# Side-chain swaps in a minibinder against HypA

Our target is the hydrogenase maturation factor HypA from Bacteroidota: MHELSIAISIVDTAIKQATLASATRVSEVELDIGTHSGIEYESLEFALGVAAKDTMLEETLFRINRVEPVAECPACEHLYTPEGMFSYCPKCKEQGIRLIQGTELQIKSLLVEQNE

Here is the minibinder we start from: QSKIKKYRYHMSMDIRFALMKREIAEYMDKNPELAEKLGLTVDEAKEILDDAFLASIPVEKIPKN

Backbone model:
């Protein structure tokens, strides 16, 4: 359900951007999807195939970069890999978590083909 | 004989903004009087929304060798 709406938005945006670029084909759509984005990767992959069917993206490679979480300690700014919801800074032992990456849901690039 | 060139368009487009745009478009479908007050059809209003959204995406075109 949620992944299909996201896949439709990805495909629609990619088609519109490719059209603005006067592209004849889109061969790759690169996505940055964080592990903490709320997205199930296999569900998104399936939904992308469904959304792209009968469009100029039907044979497009969807390249999904899985972005691992990195937290920053709010007290000392130490960067670390969190081990769950209630991690604490391994350097200064302060509690709390502020993710600086791992929630991405982004189109990173399109690889397009144009006639000259 | 035409030549096909490949280009990579780099962008930083948060898909959550694309979802919000679609929700606004659906709201326009359910409330057509909003476009009519502006002298537009719903489709014209959606096209303006799409154009504004696409114009807001920072894009860098890089030839792929």
């Amino acid at each position: 359900m949620h992944e299909l709406s996201i896949a439709i938005s990805i495909v629609d945006t990619a088609i519109k951007q490719a059209t603005l670029a006067s592209a004849t084909r889109v061969s790759e759509v690169e996505l940055d999807i964080g592990t903490h984005s709320g997205i199930e990767y296999e569900s998104l992959e399936f939904a992308l195939g469904v959304a792209a069917k009968d469009t100029m993206l039907e044979e497009t490679l969807f390249r999904i970069n899985r972005v691992e979480p990195v937290a920053e300690c709010p007290a000392c700014e130490h960067l670390y890999t969190p081990e769950g919801m209630f991690s604490y800074c391994p350097k200064c032992k302060e509690q709390g978590i502020r993710l600086i990456q791992g929630t991405e849901l982004q189109i990173k690039s399109l690889l397009v083909e144009q006639n000259e | 004989q035409s030549k096909i060139k490949k280009y990579r368009y780099h962008m930083s487009m948060d898909i959550r903004f694309a979802l919000m745009k679609r929700e606004i478009a659906e709201y326009m479908d359910k409330n057509p009087e909003l476009a009519e007050k502006l002298g537009l059809t719903v489709d014209e209003a959606k096209e303006i929304l799409d154009d504004a959204f696409l114009a807001s995406i920072p894009v860098e075109k890089i030839p792929k060798n």

Nobody has measured binding here; every structure and effect we discuss comes from prediction.

## M13Y/I15E

Predicted affinity for the M13Y/I15E variant goes down sharply, and we keep the starting design as the parent sequence. In that design, binder M13 lies against target T13 and I107, while binder I15, on the first helix, nestles among target I10, L105, Q106 and I107. The variant cannot be placed reliably on the target. A glutamate in such greasy surroundings is a likely culprit, but the bulky tyrosine could also contribute.

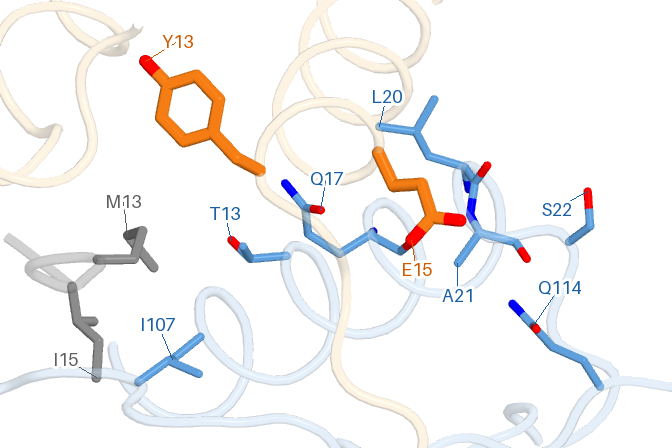
I15E and M13Y laid onto the earlier design's pose, with old side chains gray, new ones orange and target residues, including T13, Q17 and I107, blue. Only one of the repeated predictions is pictured each time, with dashes for its possible hydrogen bonds; the description keeps to bonds found in a majority of the models.

## Y7H/R16F

The Y7H/R16F variant loses affinity in the model, so we set it aside. On the binder's first strand, H7 keeps the backbone hydrogen bond to target V112 and adds a bond to Q114, although binder Y9 loses its own bond to that glutamine. Binder R16 normally bonds to the backbone of target T103 and rests on L105. Phenylalanine cannot donate that bond and only grazes L105, which may explain part of the loss.

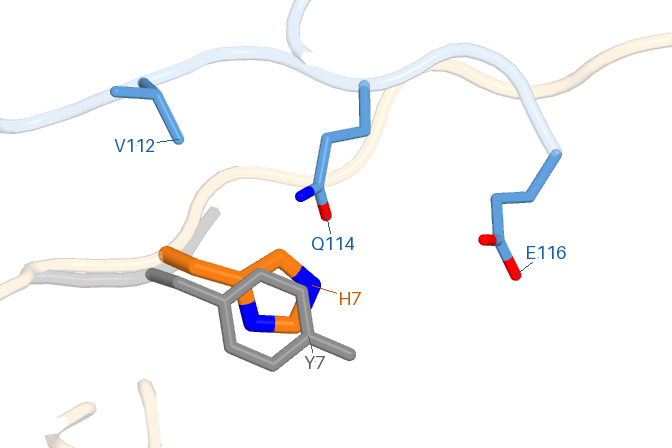
Y7H beside target V112, Q114 and E116.

## K64I

With K64I, the predicted affinity of the binder for the target rises, and this becomes the parent sequence. The position is in the binder's C-terminal loop, where lysine leans on target L111. A nonpolar side chain is a reasonable neighbor for leucine, but the isoleucine makes only glancing contact in this model, so the contacts do not really explain the gain.

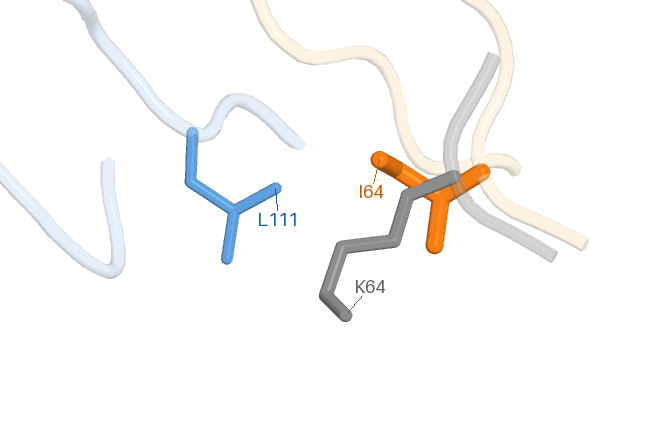
K64I next to target L111.

## M13V/D51N

Our predicted binding verdict for M13V/D51N is steady, and the parent sequence stands. In the binder loop following the first strand, V13 gives up methionine's contact with target T13 but retains both packing and a backbone bond with I107. Binder position 51, on the third helix, has no lasting target contact with either side chain. The reach to T13 seems dispensable.

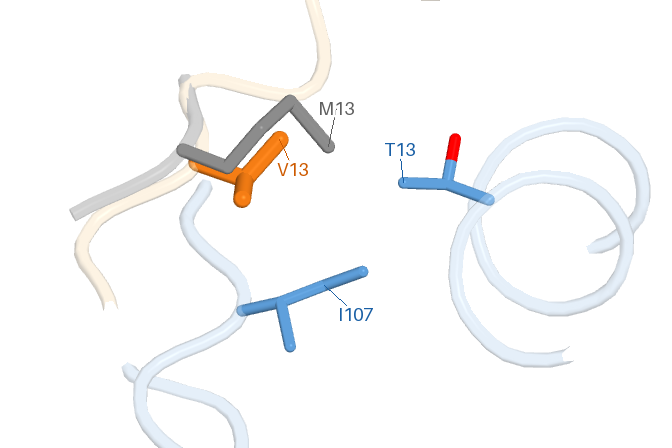
M13V with target T13 and I107.

## S12H

After S12H, the modelled interface is plausibly as stable as before, so we do not keep the swap. Serine in this binder loop just brushes target I107. Histidine rests against target K108, its backbone bonds to I107 and K108, and binder M11 picks up target Q17. Notice that a richer set of contacts need not mean a better prediction.

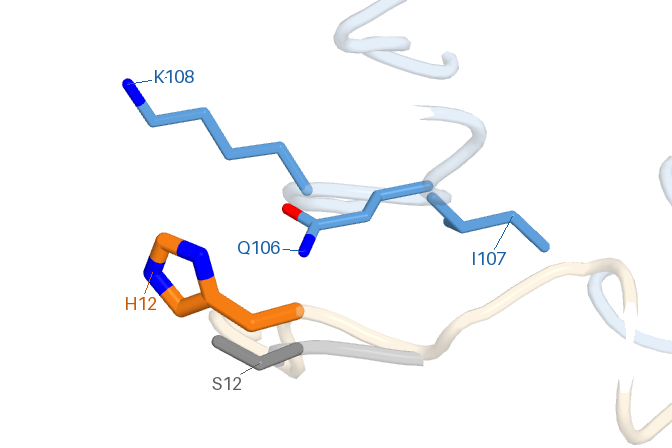
S12H alongside target Q106, I107 and K108.

## S12H/E47D

Predicted affinity for S12H/E47D stays about the same, and so we stay with the parent sequence. Binder H12 repeats its contacts with target I107 and K108, and binder R22 gains a bond to the backbone of target S5. Shortening the acid at binder position 47 appears to matter little, as we might expect when neither version engages the target consistently.

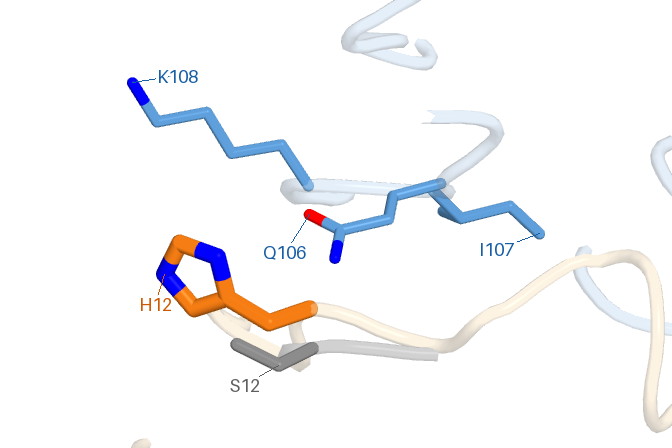
S12H in the S12H/E47D variant, near target Q106, I107 and K108.

## S2H/A18Y

The S2H/A18Y variant is predicted to lose affinity, and we drop it. Near the binder's N-terminus, histidine loosens the contact serine had with target N115. On the first helix, the small A18 skims target S9 and T13, whereas tyrosine presses on S9 and D12 and hydrogen-bonds to D12.

Meanwhile, binder K21 loses its salt bridge to that same aspartate, and binder L19 and L54 lose touch with target S5 and Q17, respectively. The ring may be displacing its neighbors, though we cannot separate its effect from that of S2H.

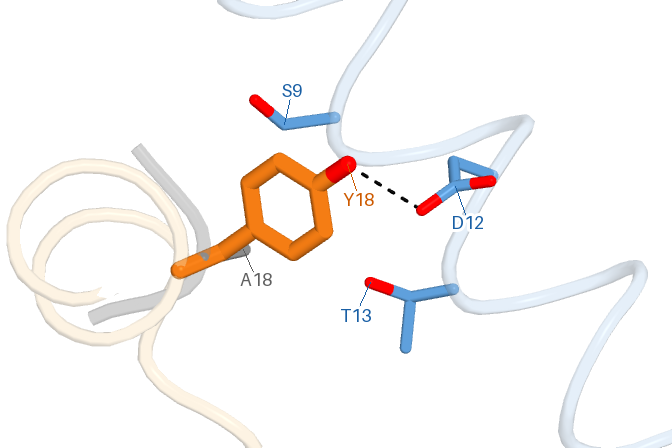
A18Y facing target S9, D12 and T13.

## I15M

With I15M, computed affinity for the target falls, and the parent sequence keeps its isoleucine. Methionine preserves the backbone bond to target L105 and still meets I10, L105 and I107, but trades Q106 for S9. Binder M13 also slips off the side of target I107, while binder R22 gains bonds to target S5 and S9.

This swap comes alone, so we can assign it the loss. Being hydrophobic is apparently not enough: the site probably prefers isoleucine's compact, branched shape to a flexible chain.

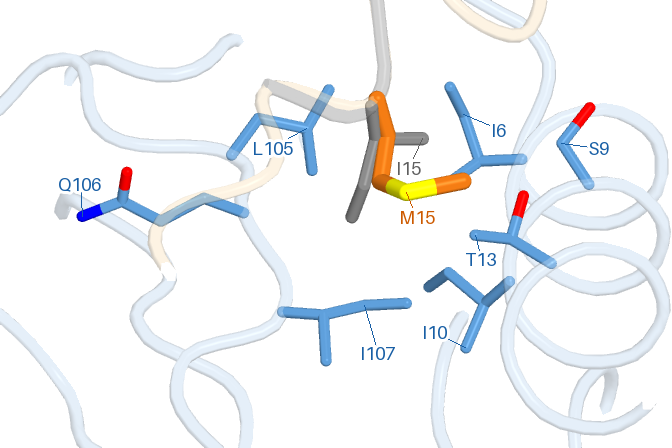
I15M among target S9, I10, L105, Q106 and I107.

## M11H/D50E/L54Q

The computed verdict on binding for M11H/D50E/L54Q is much worse, and none of these swaps goes forward. In the parent sequence, binder M11 sits against target I107 and L110. On the binder's third helix, D50 forms a salt bridge with target K16, and L54 covers K16, Q17 and L20. The model finds no dependable arrangement for the variant. Turning two nonpolar contacts polar is a plausible cause, although the longer acid may play a part.

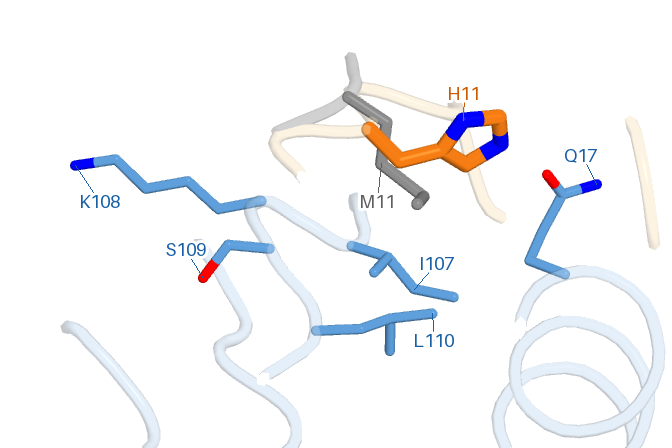
M11H near target Q17, I107, K108 and L110.

## L19F/L54I/K61R

After L19F/L54I/K61R, the predicted interface is plausibly less stable, so the parent sequence is unchanged. Binder F19 keeps target S5 and I6 but loses S9. Binder I54 retains K16 without reaching Q17 or L20, and binder position 61 remains at the fringe of target Q114. The first two swaps preserve hydrophobicity while changing shape, so poorer fit at either site could be responsible.

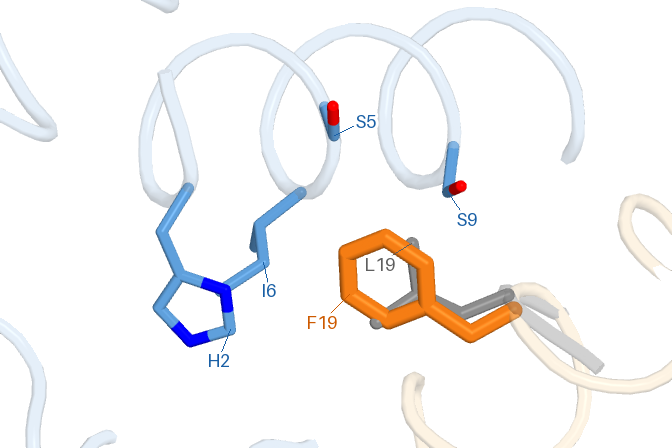
L19F beside target S5, I6 and S9.

## H10V/D51N

Predicted affinity for the H10V/D51N variant goes up, and both swaps enter the parent sequence. Like histidine before it, binder V10 hardly meets target K108 and S109, and N51 has no persistent target partner. The differences show up nearby: binder S12 now makes backbone bonds with target I107 and K108, and binder M11 reaches target Q17.

Valine favors strand geometry and may steady the end of the binder's first strand. That remains an inference, because H10V is never tested alone and similar bonds appeared with S12H without benefit.

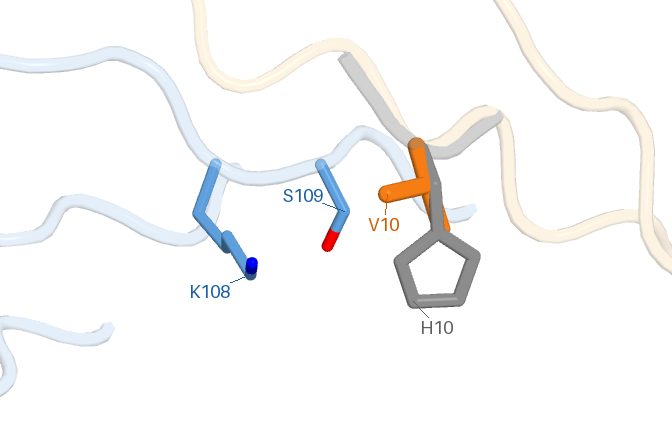
H10V opposite target K108 and S109.

## K6R/R16H/V59T

The K6R/R16H/V59T variant loses predicted affinity, and we leave it behind. Binder R6 lies on target E113 just as lysine did, and binder position 59 stays marginal to target Q17. The clear difference is at binder position 16, where histidine keeps target L105 but loses the bond to the T103 backbone. Phenylalanine lost that bond too, suggesting that arginine's long reach matters, although both replacements came with other swaps.

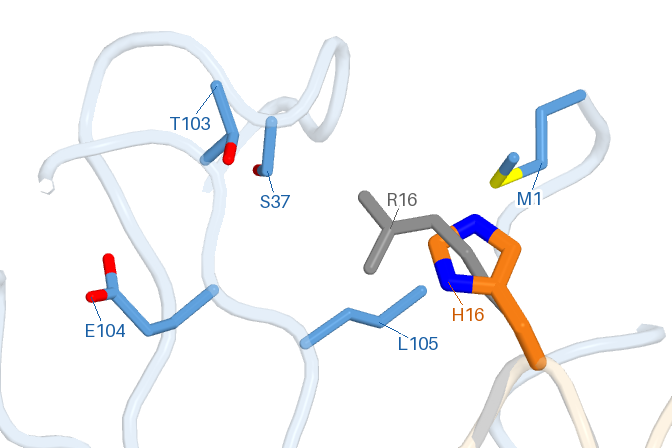
R16H with target S37, T103 and L105.

## L19M/M20A/V59I

With L19M/M20A/V59I, modelled affinity rises, giving us a new parent sequence with all three swaps. In a binder loop, the longer I59 settles against target Q17, which valine only skimmed, while binder M11 lets go of that residue. Binder M19 keeps target I6 but loses S5, and binder position 20 has no sustained target contact before or after.

The added reach at 59 is an appealing explanation, but the credit belongs to the group. We also see that position 19 can shed a contact in a design that improves.

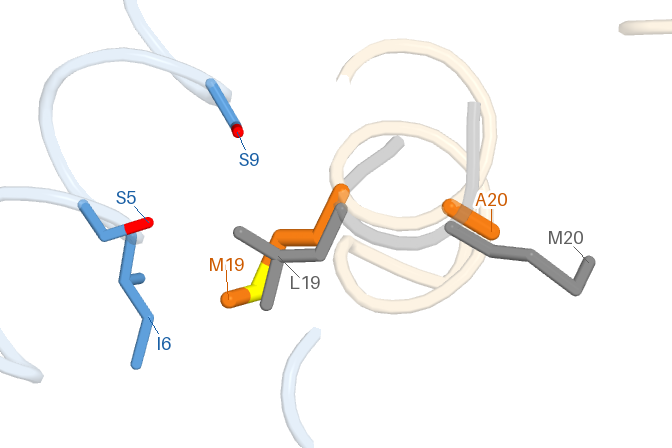
L19M and M20A near target S5, I6 and S9.

## S12H/A25K

For S12H/A25K, the predicted binding verdict is no real change, and we retain the parent sequence. Binder S12 already has backbone bonds to target I107 and K108, so histidine merely exchanges a further hydrogen bond to K108 for packing. Binder K25 brings a positive charge near target K16, where alanine made no regular contact, and binder K5 gains a salt bridge to target E116. These effects may be small, or they may cancel.

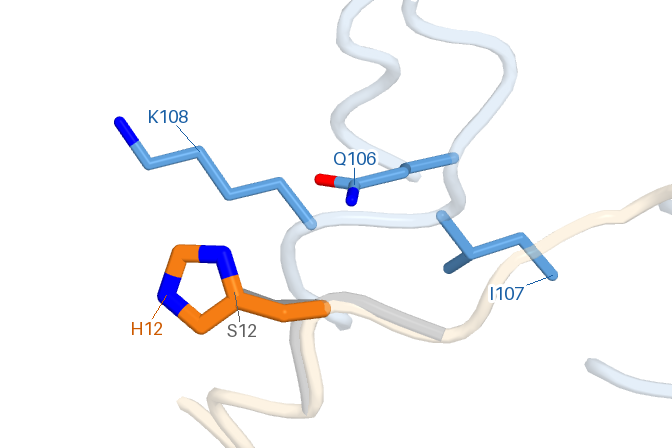
S12H in the S12H/A25K variant, beside target Q106, I107 and K108.

## S12H/M13V/E47D

After S12H/M13V/E47D, the computed interface looks about as stable as before, and the swaps are not adopted. Binder H12 again rests on target K108 and adds a hydrogen bond to Q106. Binder V13 loses its packing against target T13 and I107, and binder D47 still has no stable partner on the target. The loop's backbone bonds all survive, suggesting that they matter more than the side chains at 12 and 13.

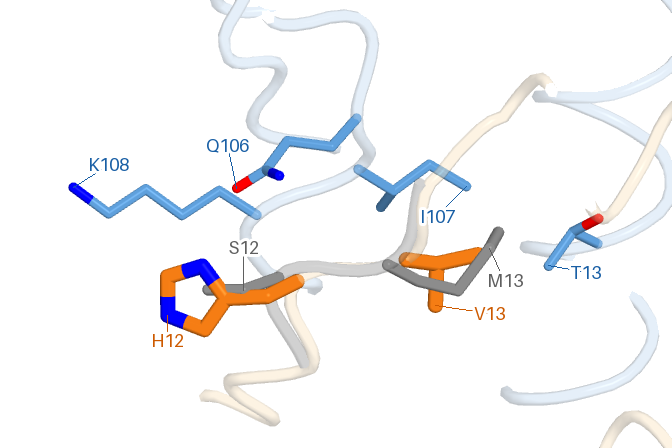
S12H and M13V with target T13, Q106, I107 and K108.

## S12H/R22H/D50M

Predicted affinity for S12H/R22H/D50M goes down steeply, so the parent sequence stays. Binder H12 behaves much as before, but binder H22 abandons the contacts arginine made with target I8 and S9. Binder M50 still touches target K16 but cannot form a salt bridge, and the bridge from binder K21 to target D12 disappears as well.

S12H has been neutral elsewhere, which directs suspicion to R22H and D50M. Together they appear to weaken the hold on the target's helix.

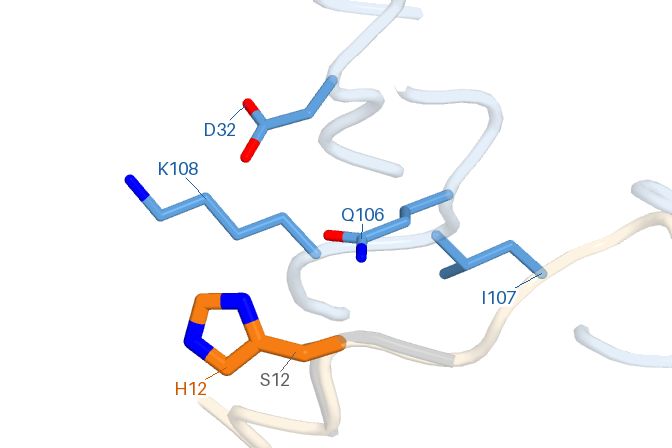
S12H in the S12H/R22H/D50M variant, near target D32, Q106, I107 and K108.

## K3G/K6R

The K3G/K6R variant keeps its affinity in the prediction, and we make no change to the parent sequence. Binder position 3 bonds to target E116 through its backbone, which glycine can do too. Binder R6 preserves the packing against target E113. This also makes K6R a less likely cause of the earlier loss with K6R/R16H/V59T.

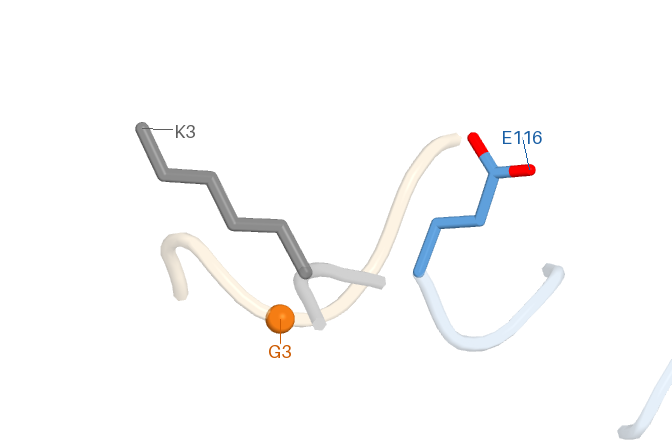
K3G beside target E116.

## H10V/L19M/M20A/D51N/V59I/K64I together

Our best design carries these six swaps: QSKIKKYRYVMSMDIRFAMAKREIAEYMDKNPELAEKLGLTVDEAKEILDNAFLASIPIEKIPIN

Its predicted binding is far better than that of the starting design, and the model places it on the target with confidence. In this complex, binder I64 does rest against target L111.

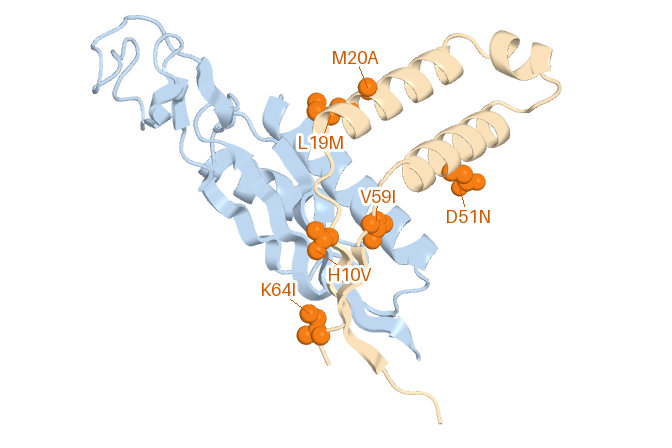
The whole final complex, with the target pale blue, the binder pale orange and side chains that differ from the start as orange spheres.

## What HypA asks of a binder

The predictions favor a binder whose backbone pairs with the target's edge from L105 to E116. Along it, binder Y7 and Y9 meet target Q114 and V112, and binder R8 forms salt bridges with target E28 and E30. Binder positions 3, 12 and 13 contribute backbone bonds and tolerate some side-chain variation.

Between the target's strand and helix, the models favor well-fitted nonpolar residues on the binder: isoleucine at 15, with the clearest evidence, and probably methionine at 11 and leucine at 54. Isoleucine at 64 helps on its own, while V10, M19 and I59 are supported only as parts of groups.

Around that core, the better-predicted designs keep the binder's charged residues: R16 reaching the target T103 backbone, R22 lying along I8 and S9, K21 pairing with D12, and D50 pairing with K16.

The predictions argue against methionine at binder position 15. More tentatively, since these swaps came in combinations, they discourage polar replacements at 11, 15 and 54, large rings at 18 and 19, and giving up either arginine on the first helix or the acid at 50.